# Editing a nanobody against a GreA/GreB domain protein

The target is the transcription elongation factor GreA/GreB C-terminal domain-containing protein from a Verrucomicrobiota bacterium.

Target sequence: MSRAFVREDVDPPERSGRKRSASGLPPGAVNYITARGAARLQAELAGSCAVGDKSERTTELKRILGSVKIVEPPDGSSKSVSFGATVSLRDPHDKTETHTIVGVDELDLEPDAVSWISPLGKALLASQLGDRITLEDGRTVKIVKIE

Starting nanobody, numbered sequentially along the chain: QVQLQESGGGLVQAGGSLRLSCAASGGTVSDYDMAWFRQAPGKAREFAAGIIVIPNITDYEDSVKGRFTISRDNAKNTMYLQMNSLKPEDTAVYYCAARTANFFFYGWNDLDYFYWGKGTQVTVSS

The two are predicted to dock like this:
Amino acid sequence: MSRAFVREDVDPPERSGRKRSASGLPPGAVNYITARGAARLQAELAGSCAVGDKSERTTELKRILGSVKIVEPPDGSSKSVSFGATVSLRDPHDKTETHTIVGVDELDLEPDAVSWISPLGKALLASQLGDRITLEDGRTVKIVKIE
Amino acid sequence: QVQLQESGGGLVQAGGSLRLSCAASGGTVSDYDMAWFRQAPGKAREFAAGIIVIPNITDYEDSVKGRFTISRDNAKNTMYLQMNSLKPEDTAVYYCAARTANFFFYGWNDLDYFYWGKGTQVTVSS
Repeated sequence: MSRAFVREDVDPPERSGRKRSASGLPPGAVNYITARGAARLQAELAGSCAVGDKSERTTELKRILGSVKIVEPPDGSSKSVSFGATVSLRDPHDKTETHTIVGVDELDLEPDAVSWISPLGKALLASQLGDRITLEDGRTVKIVKIE
Repeated sequence: QVQLQESGGGLVQAGGSLRLSCAASGGTVSDYDMAWFRQAPGKAREFAAGIIVIPNITDYEDSVKGRFTISRDNAKNTMYLQMNSLKPEDTAVYYCAARTANFFFYGWNDLDYFYWGKGTQVTVSS
């Protein structure tokens, strides 16, 4: 006979996952999104509407798509890091990692996503090809590719 | 307060090119959203091209997309507008404008820009 605990029904803070999402966007700030991210959300909404889904997610998608500022992909020839770019970083051990700078509402849609308002996103957006930046873990990395 | 000075205007044949410069003093260009506005004779002043510095986005009026390129050189504290494939309808006074950067606003209404140059005339002959 197991002891039944009812802690699962008393976890309302986890239901407020907006705190745990990248919802750190200050009130009134512009909600930028990449054109690719907007297209992915629109496709999800269209599919939900086609089957008559009225879930909270469908309602949230309508709200998001009504409020975002869509940003076209950057010119691939730029030396500056801009919103929507994918940046390759090389660490001191010659390992490479990639980050794509995106809006807060597409973080779970984009591989290697970094929010534009995060510390890393801000550091990358202030940078150019060949620059070195210091990550929060203390590593100094070099920007070796912007696409 | 930042002060802005345009240069590079002039007379050019249709199909030609010009590069406008906006030199800044008393402030650093990377602290400002900056834009070029233009005013043709008898018309309202309109947005042509701009840079939102946070998160580093450029934007263009539809009629100039693909022909105009905005850029900045932080070392020279100067914003540029490269204008290619010029047309007679590009004839206007071009103004450089700035506002303190923030992430609460995206827009190109001239009333939201507080620092202005005196303008430079661009005339495109047919």

All structures and outcomes here are computed predictions, not laboratory measurements.

## Glycine in place of Phe104

The first mutant puts glycine in place of Phe104 in the binder's CDR3, where the ring rests against a target loop at Pro26, Gly28 and Ala29. The mutant is predicted to be a comparable hit to the starting design, which stays as the template for further edits.

Gly104 only brushes the target's Gly28, Ala29 and Val30. Losing a whole ring at no clear cost suggests that phenylalanine contributes little here, or that a more flexible backbone makes up for it.

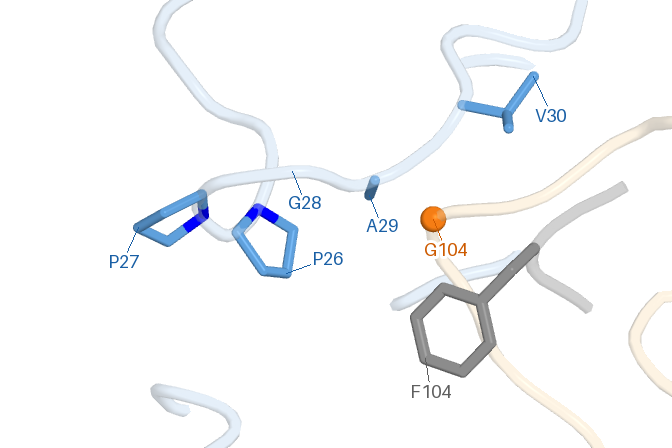
Glycine in place of Phe104 beside target residues Pro26 to Val30, with the old side chain in gray, the new residue in orange and the target in blue. In every panel, a dashed line is a polar contact in that particular model; the text follows the consensus of the predictions, so the two can differ.

## Tyrosine in place of Phe104

Tyrosine in place of Phe104 adds a hydroxyl to the same ring, next to the target's Pro26, Gly28 and Ala29. In the model, the edit makes the binder more potent, and this mutant becomes the template.

Tyr104 lies against Gly28 and Ala29 but leaves Pro26, and the binder's neighboring Phe103 loses its own contact with Ala29. These changes do not explain the gain. A ring with a polar tip may simply suit a partly exposed spot better.

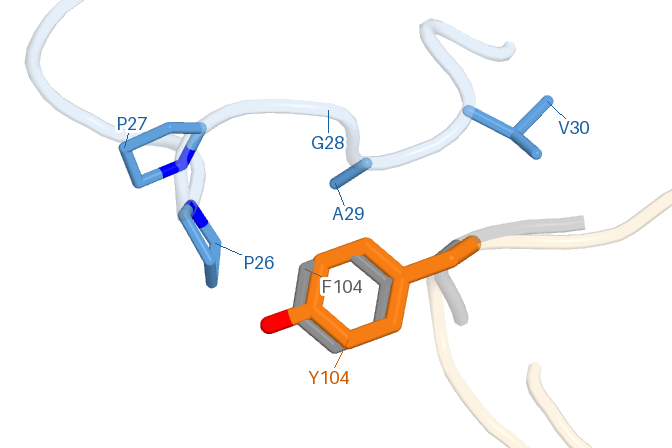
Tyrosine in place of Phe104, with target residues Pro26 to Val30.

## Leucine in place of Pro55

This mutant has leucine in place of Pro55 in CDR2. The proline nestles among the target's Tyr32, Phe83, Trp116 and Leu125, and its backbone hydrogen-bonds to that of Phe83. When binding is modelled, the edit hurts it badly, so the template keeps proline.

Leu55 retains the hydrogen bond and all three aromatic neighbors, but it loses Leu125 and the binder shifts on the target. Hydrophobicity alone seems insufficient. Proline is compact and restrains the backbone, and both traits may matter in this pocket.

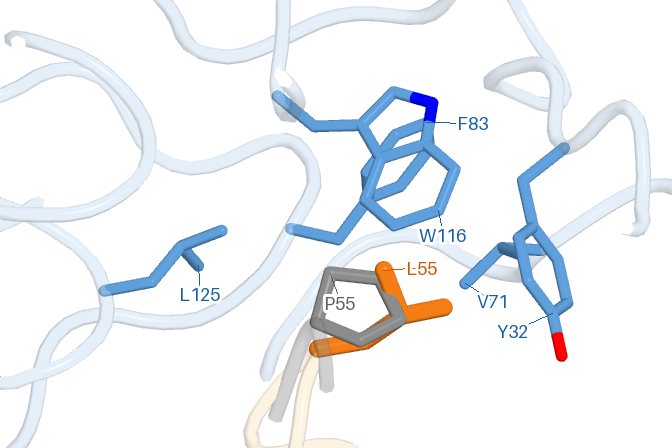
Leucine in place of Pro55, with the target's Tyr32, Val71, Phe83, Trp116 and Leu125.

## Tyrosine in place of Phe105

Next comes tyrosine in place of Phe105, a CDR3 residue that only grazes the target's Val30 and Tyr32. Taken on its own, the edit appears binding-neutral in the prediction, and it is not carried forward.

Tyr105 grazes the same residues. The position probably sits too far out on the rim for a hydroxyl to matter.

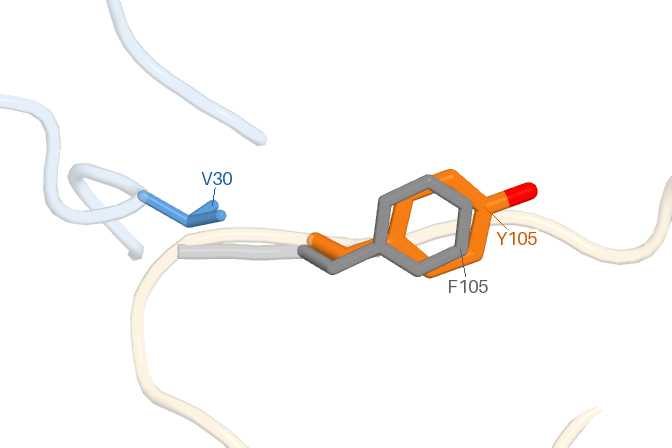
Tyrosine in place of Phe105, near the target's Val30.

## Aspartate in place of Pro55

Aspartate in place of Pro55 brings a negative charge to the position bordered by the target's Tyr32, Phe83, Trp116 and Leu125. The variant shows far poorer predicted binding, and the template is unchanged.

The model cannot place this binder reliably, so there are no new contacts to interpret. Burying a carboxylate among aromatic and aliphatic groups is generally costly, which would compound the loss of proline's shape.

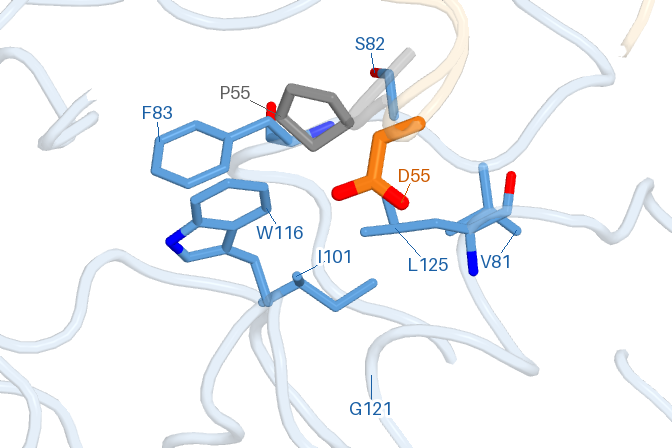
Aspartate in place of Pro55, laid onto the template's pose, with target residues including Phe83, Trp116 and Leu125.

## Isoleucine in place of Phe105

Isoleucine in place of Phe105 swaps the ring that skims the target's Val30 and Tyr32 for a branched aliphatic group. Binding holds steady, per the model, and the template keeps phenylalanine.

Ile105 makes the same glancing contacts. With phenylalanine, tyrosine and isoleucine all faring alike, the target seems to have no need for a ring here.

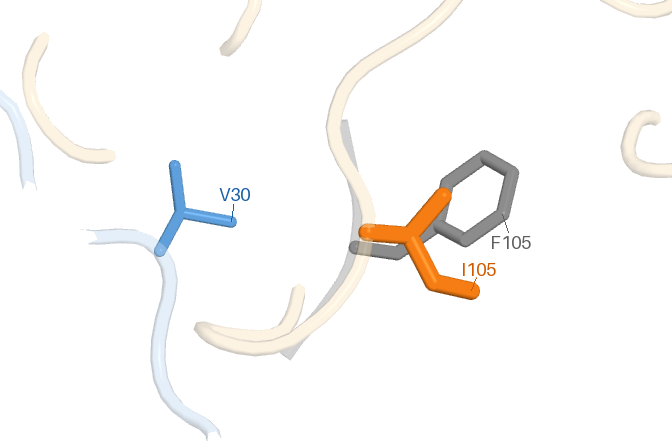
Isoleucine in place of Phe105 near the target's Val30, with the template laid onto the mutant's pose.

## Tyrosine in place of Pro55

Tyrosine in place of Pro55 offers an aromatic ring where proline meets the target's Tyr32, Phe83, Trp116 and Leu125. This binder is predicted to be a much weaker hit than the template and is set aside.

No trustworthy binding arrangement emerges. Aromatic rings often pair well, but only given room, and a pocket that fits proline is probably too tight for tyrosine.

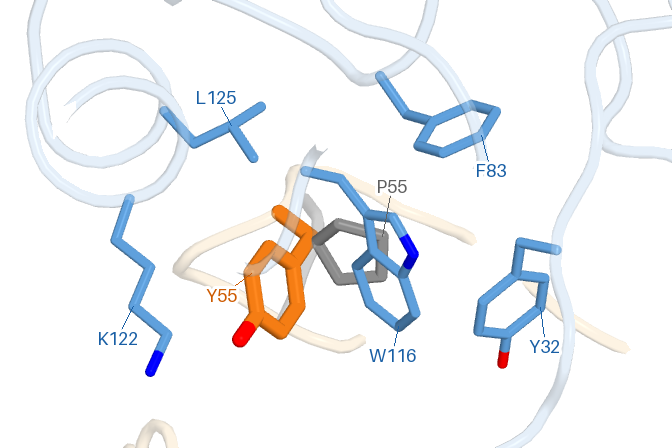
Tyrosine in place of Pro55, with the target's Tyr32, Phe83, Trp116, Lys122 and Leu125.

## Tyrosine in place of Ile52

Elsewhere in CDR2, this mutant has tyrosine in place of Ile52, which makes only faint contact with the target's Tyr32. The edit is expected to leave the binder far less potent, so isoleucine stays.

The model finds no dependable placement, and so slight an original contact does not explain the loss. Ile52 may support the shape of CDR2, or the larger ring may crowd Tyr32. Either way, a light contact is no guarantee that a position is free to change.

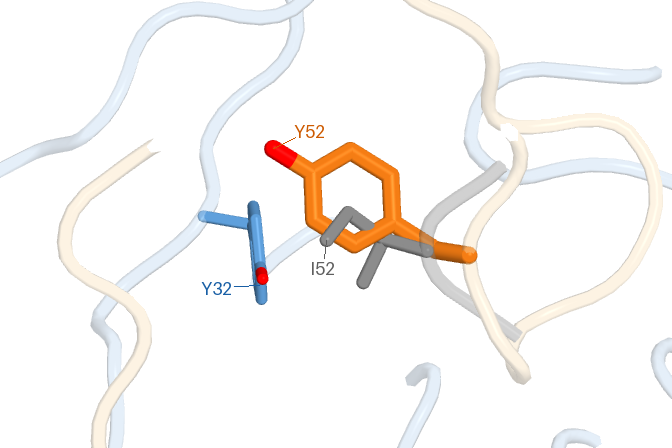
Tyrosine in place of Ile52, laid onto the template's pose, near the target's Tyr32.

## Leucine in place of Phe103

Back in CDR3, the edit is leucine in place of Phe103. The ring leans on the target's Pro26 and Trp116, while the backbone hydrogen-bonds to that of Val30. The computed effect is to help binding, and the mutant becomes the template, carrying both Leu103 and Tyr104.

Leu103 keeps the hydrogen bond and the Trp116 contact while giving up Pro26. A smaller but still hydrophobic side chain may settle more comfortably against the tryptophan. As at position 104, the Pro26 contact looks dispensable.

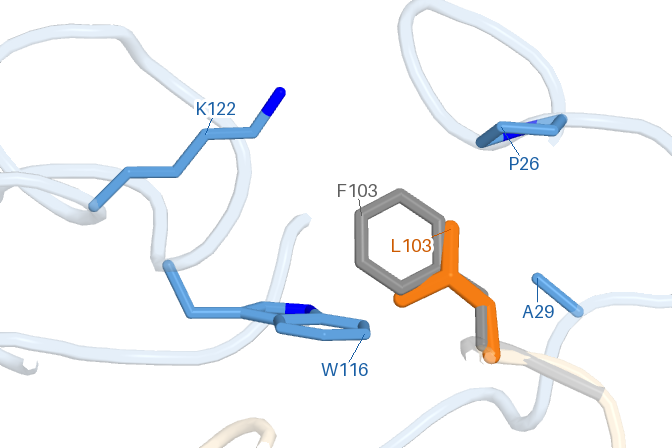
Leucine in place of Phe103, with the target's Pro26, Ala29, Trp116 and Lys122.

## Methionine in place of Pro55

Methionine in place of Pro55 puts a flexible hydrophobic chain where proline touches the target's Tyr32, Phe83, Trp116 and Leu125 and forms its backbone hydrogen bond. By itself, the edit strongly disfavors binding in the model, and it is dropped.

The binder docks differently. Met55 reaches Phe83, Trp116 and Leu125, but the Tyr32 contact and the hydrogen bond to Phe83 are gone. Even a pliable nonpolar chain seems unable to reproduce proline's fit.

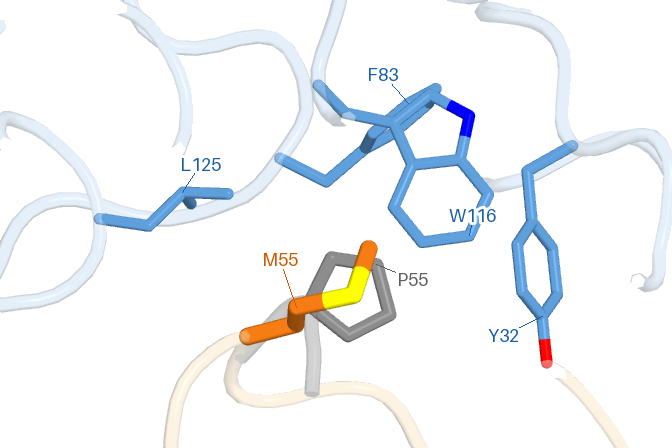
Methionine in place of Pro55, with the target's Tyr32, Phe83, Trp116 and Leu125.

## Arginine in place of Pro55

Arginine in place of Pro55 introduces a long, positively charged side chain at proline's seat among the target's Tyr32, Phe83, Trp116 and Leu125. The variant shows much poorer modelled binding, and the template stands.

Its position on the target is too uncertain to read. Arginine can stack on aromatic rings, but here its bulk, its charge and the missing backbone restraint probably outweigh that.

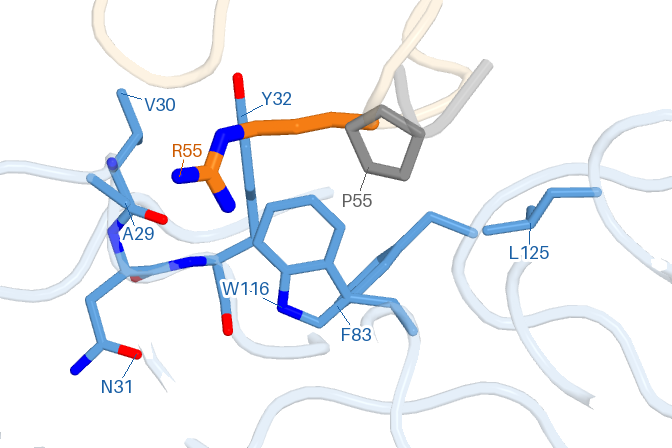
Arginine in place of Pro55, laid onto the template's pose, with target residues including Tyr32, Phe83, Trp116 and Leu125.

## Aspartate in place of Asn102

This mutant has aspartate in place of Asn102, a CDR3 residue with no lasting contact with the target. Predicted binding rises, and Asp102 joins Leu103 and Tyr104 in the template.

The aspartate has no consistent target partner either, so contacts cannot account for the gain. The edit adds a negative charge with little change in shape, which might steady CDR3 or improve longer-range electrostatics.

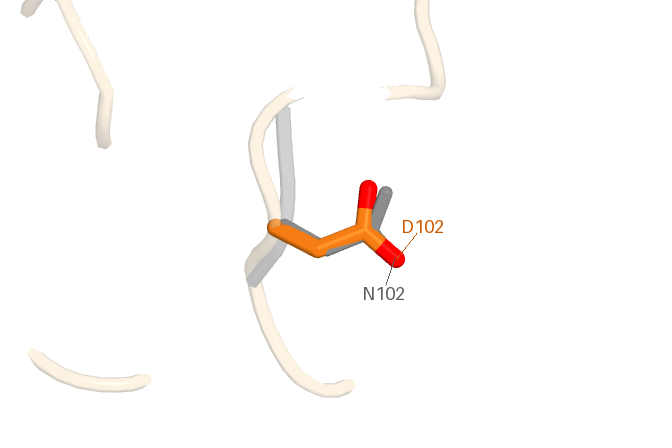
Aspartate in place of Asn102, with no target residue close enough to be drawn.

## Tyrosine in place of Pro55, alongside Asp102 and Leu103

Tyrosine in place of Pro55 returns on the updated template, where proline still contacts the target's Tyr32, Phe83, Trp116 and Leu125. The mutant is computed to be a far weaker hit, and proline is retained.

Once again the model cannot settle on how it binds. The CDR3 edits do not rescue it, which fits a problem local to CDR2 and its pocket.

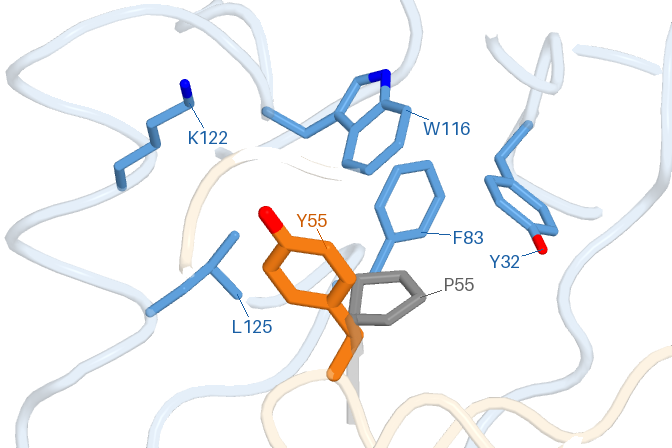
Tyrosine in place of Pro55 on the updated template, with the target's Tyr32, Phe83, Trp116, Lys122 and Leu125.

## Threonine in place of Leu103

Threonine in place of Leu103 shortens the side chain that rests on the target's Trp116, at the residue whose backbone hydrogen-bonds to Val30. The prediction is a less potent binder, so the template keeps leucine.

Thr103 preserves both interactions, so the difference probably lies in their quality. Smaller and partly polar, threonine offers the tryptophan less hydrophobic surface.

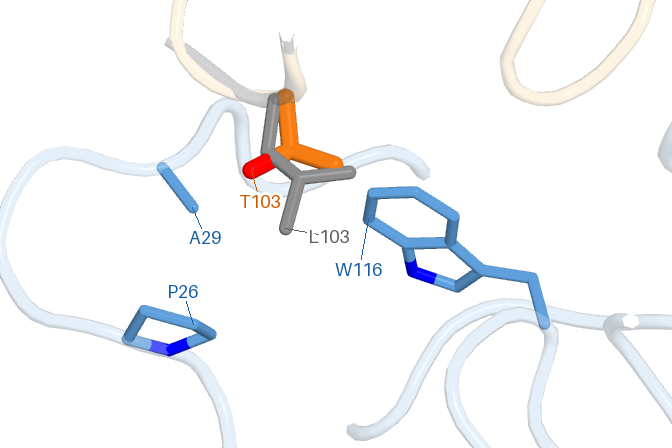
Threonine in place of Leu103, with the target's Pro26, Ala29 and Trp116.

## Asparagine in place of Leu103

Asparagine in place of Leu103 keeps a similar outline but substitutes a polar amide at the residue that engages the target's Trp116 and Val30. In the model this hurts binding severely, and the edit is not kept.

Asn103 hardly reaches Trp116, and the backbone hydrogen bond to Val30 disappears. A hydrophobic side chain may be what holds this stretch of CDR3 close enough for that bond to form.

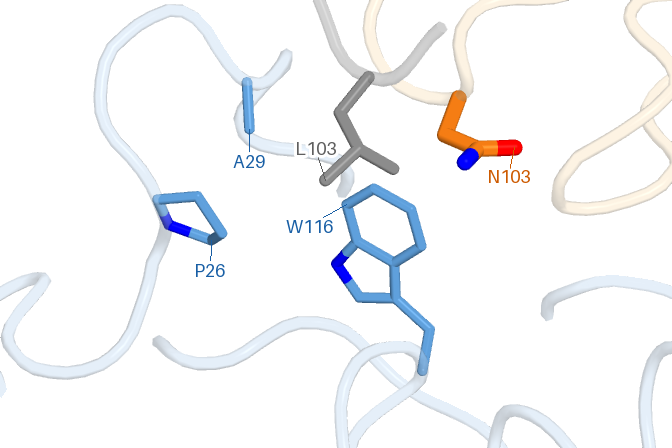
Asparagine in place of Leu103, with the target's Pro26, Ala29 and Trp116.

## The resulting design

The best design carries aspartate in place of Asn102, leucine in place of Phe103 and tyrosine in place of Phe104. It is predicted to bind far better than the starting nanobody, and its interface is modelled with confidence.

Final sequence: QVQLQESGGGLVQAGGSLRLSCAASGGTVSDYDMAWFRQAPGKAREFAAGIIVIPNITDYEDSVKGRFTISRDNAKNTMYLQMNSLKPEDTAVYYCAARTADLYFYGWNDLDYFYWGKGTQVTVSS

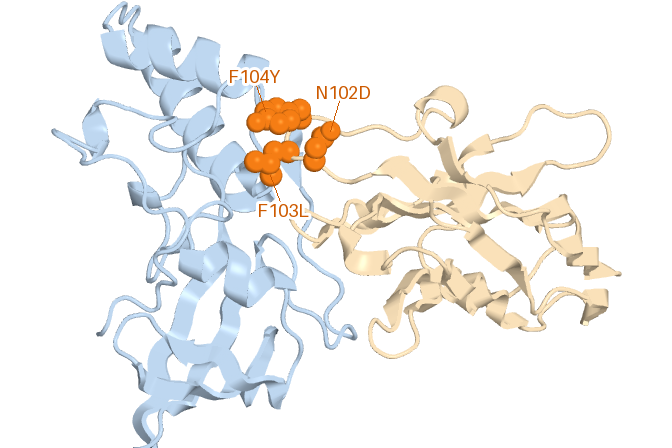
The whole final complex, with the target in pale blue, the binder in pale orange and the side chains that differ from the start as orange spheres.

## What this target wants from a binder

The predictions favor a compact, rigid residue in the target pocket formed by Tyr32, Phe83, Trp116 and Leu125. The binder's Pro55 fills it and makes a backbone hydrogen bond to Phe83. Around that proline, the binder's Ile54 covers Trp116, Ile57 meets Tyr32, Val71 and Phe83, and Asn56 hydrogen-bonds to Ser80 and the Val81 backbone. In CDR3, Tyr106 lies against the target's Val30, Tyr32 and Lys69. These supporting residues were not edited, so their preferences remain untested.

At binder position 103, the predictions favor a medium-sized hydrophobic side chain against the target's Trp116, with the backbone bonded to Val30. They prefer tyrosine at 104, beside the target's Gly28 and Ala29, and aspartate at 102, though contacts explain neither gain. Position 105 accepts either an aromatic or an aliphatic side chain.

The edits to avoid, according to the model, are replacing Pro55 with anything bulkier or charged, putting tyrosine at 52, and making 103 polar.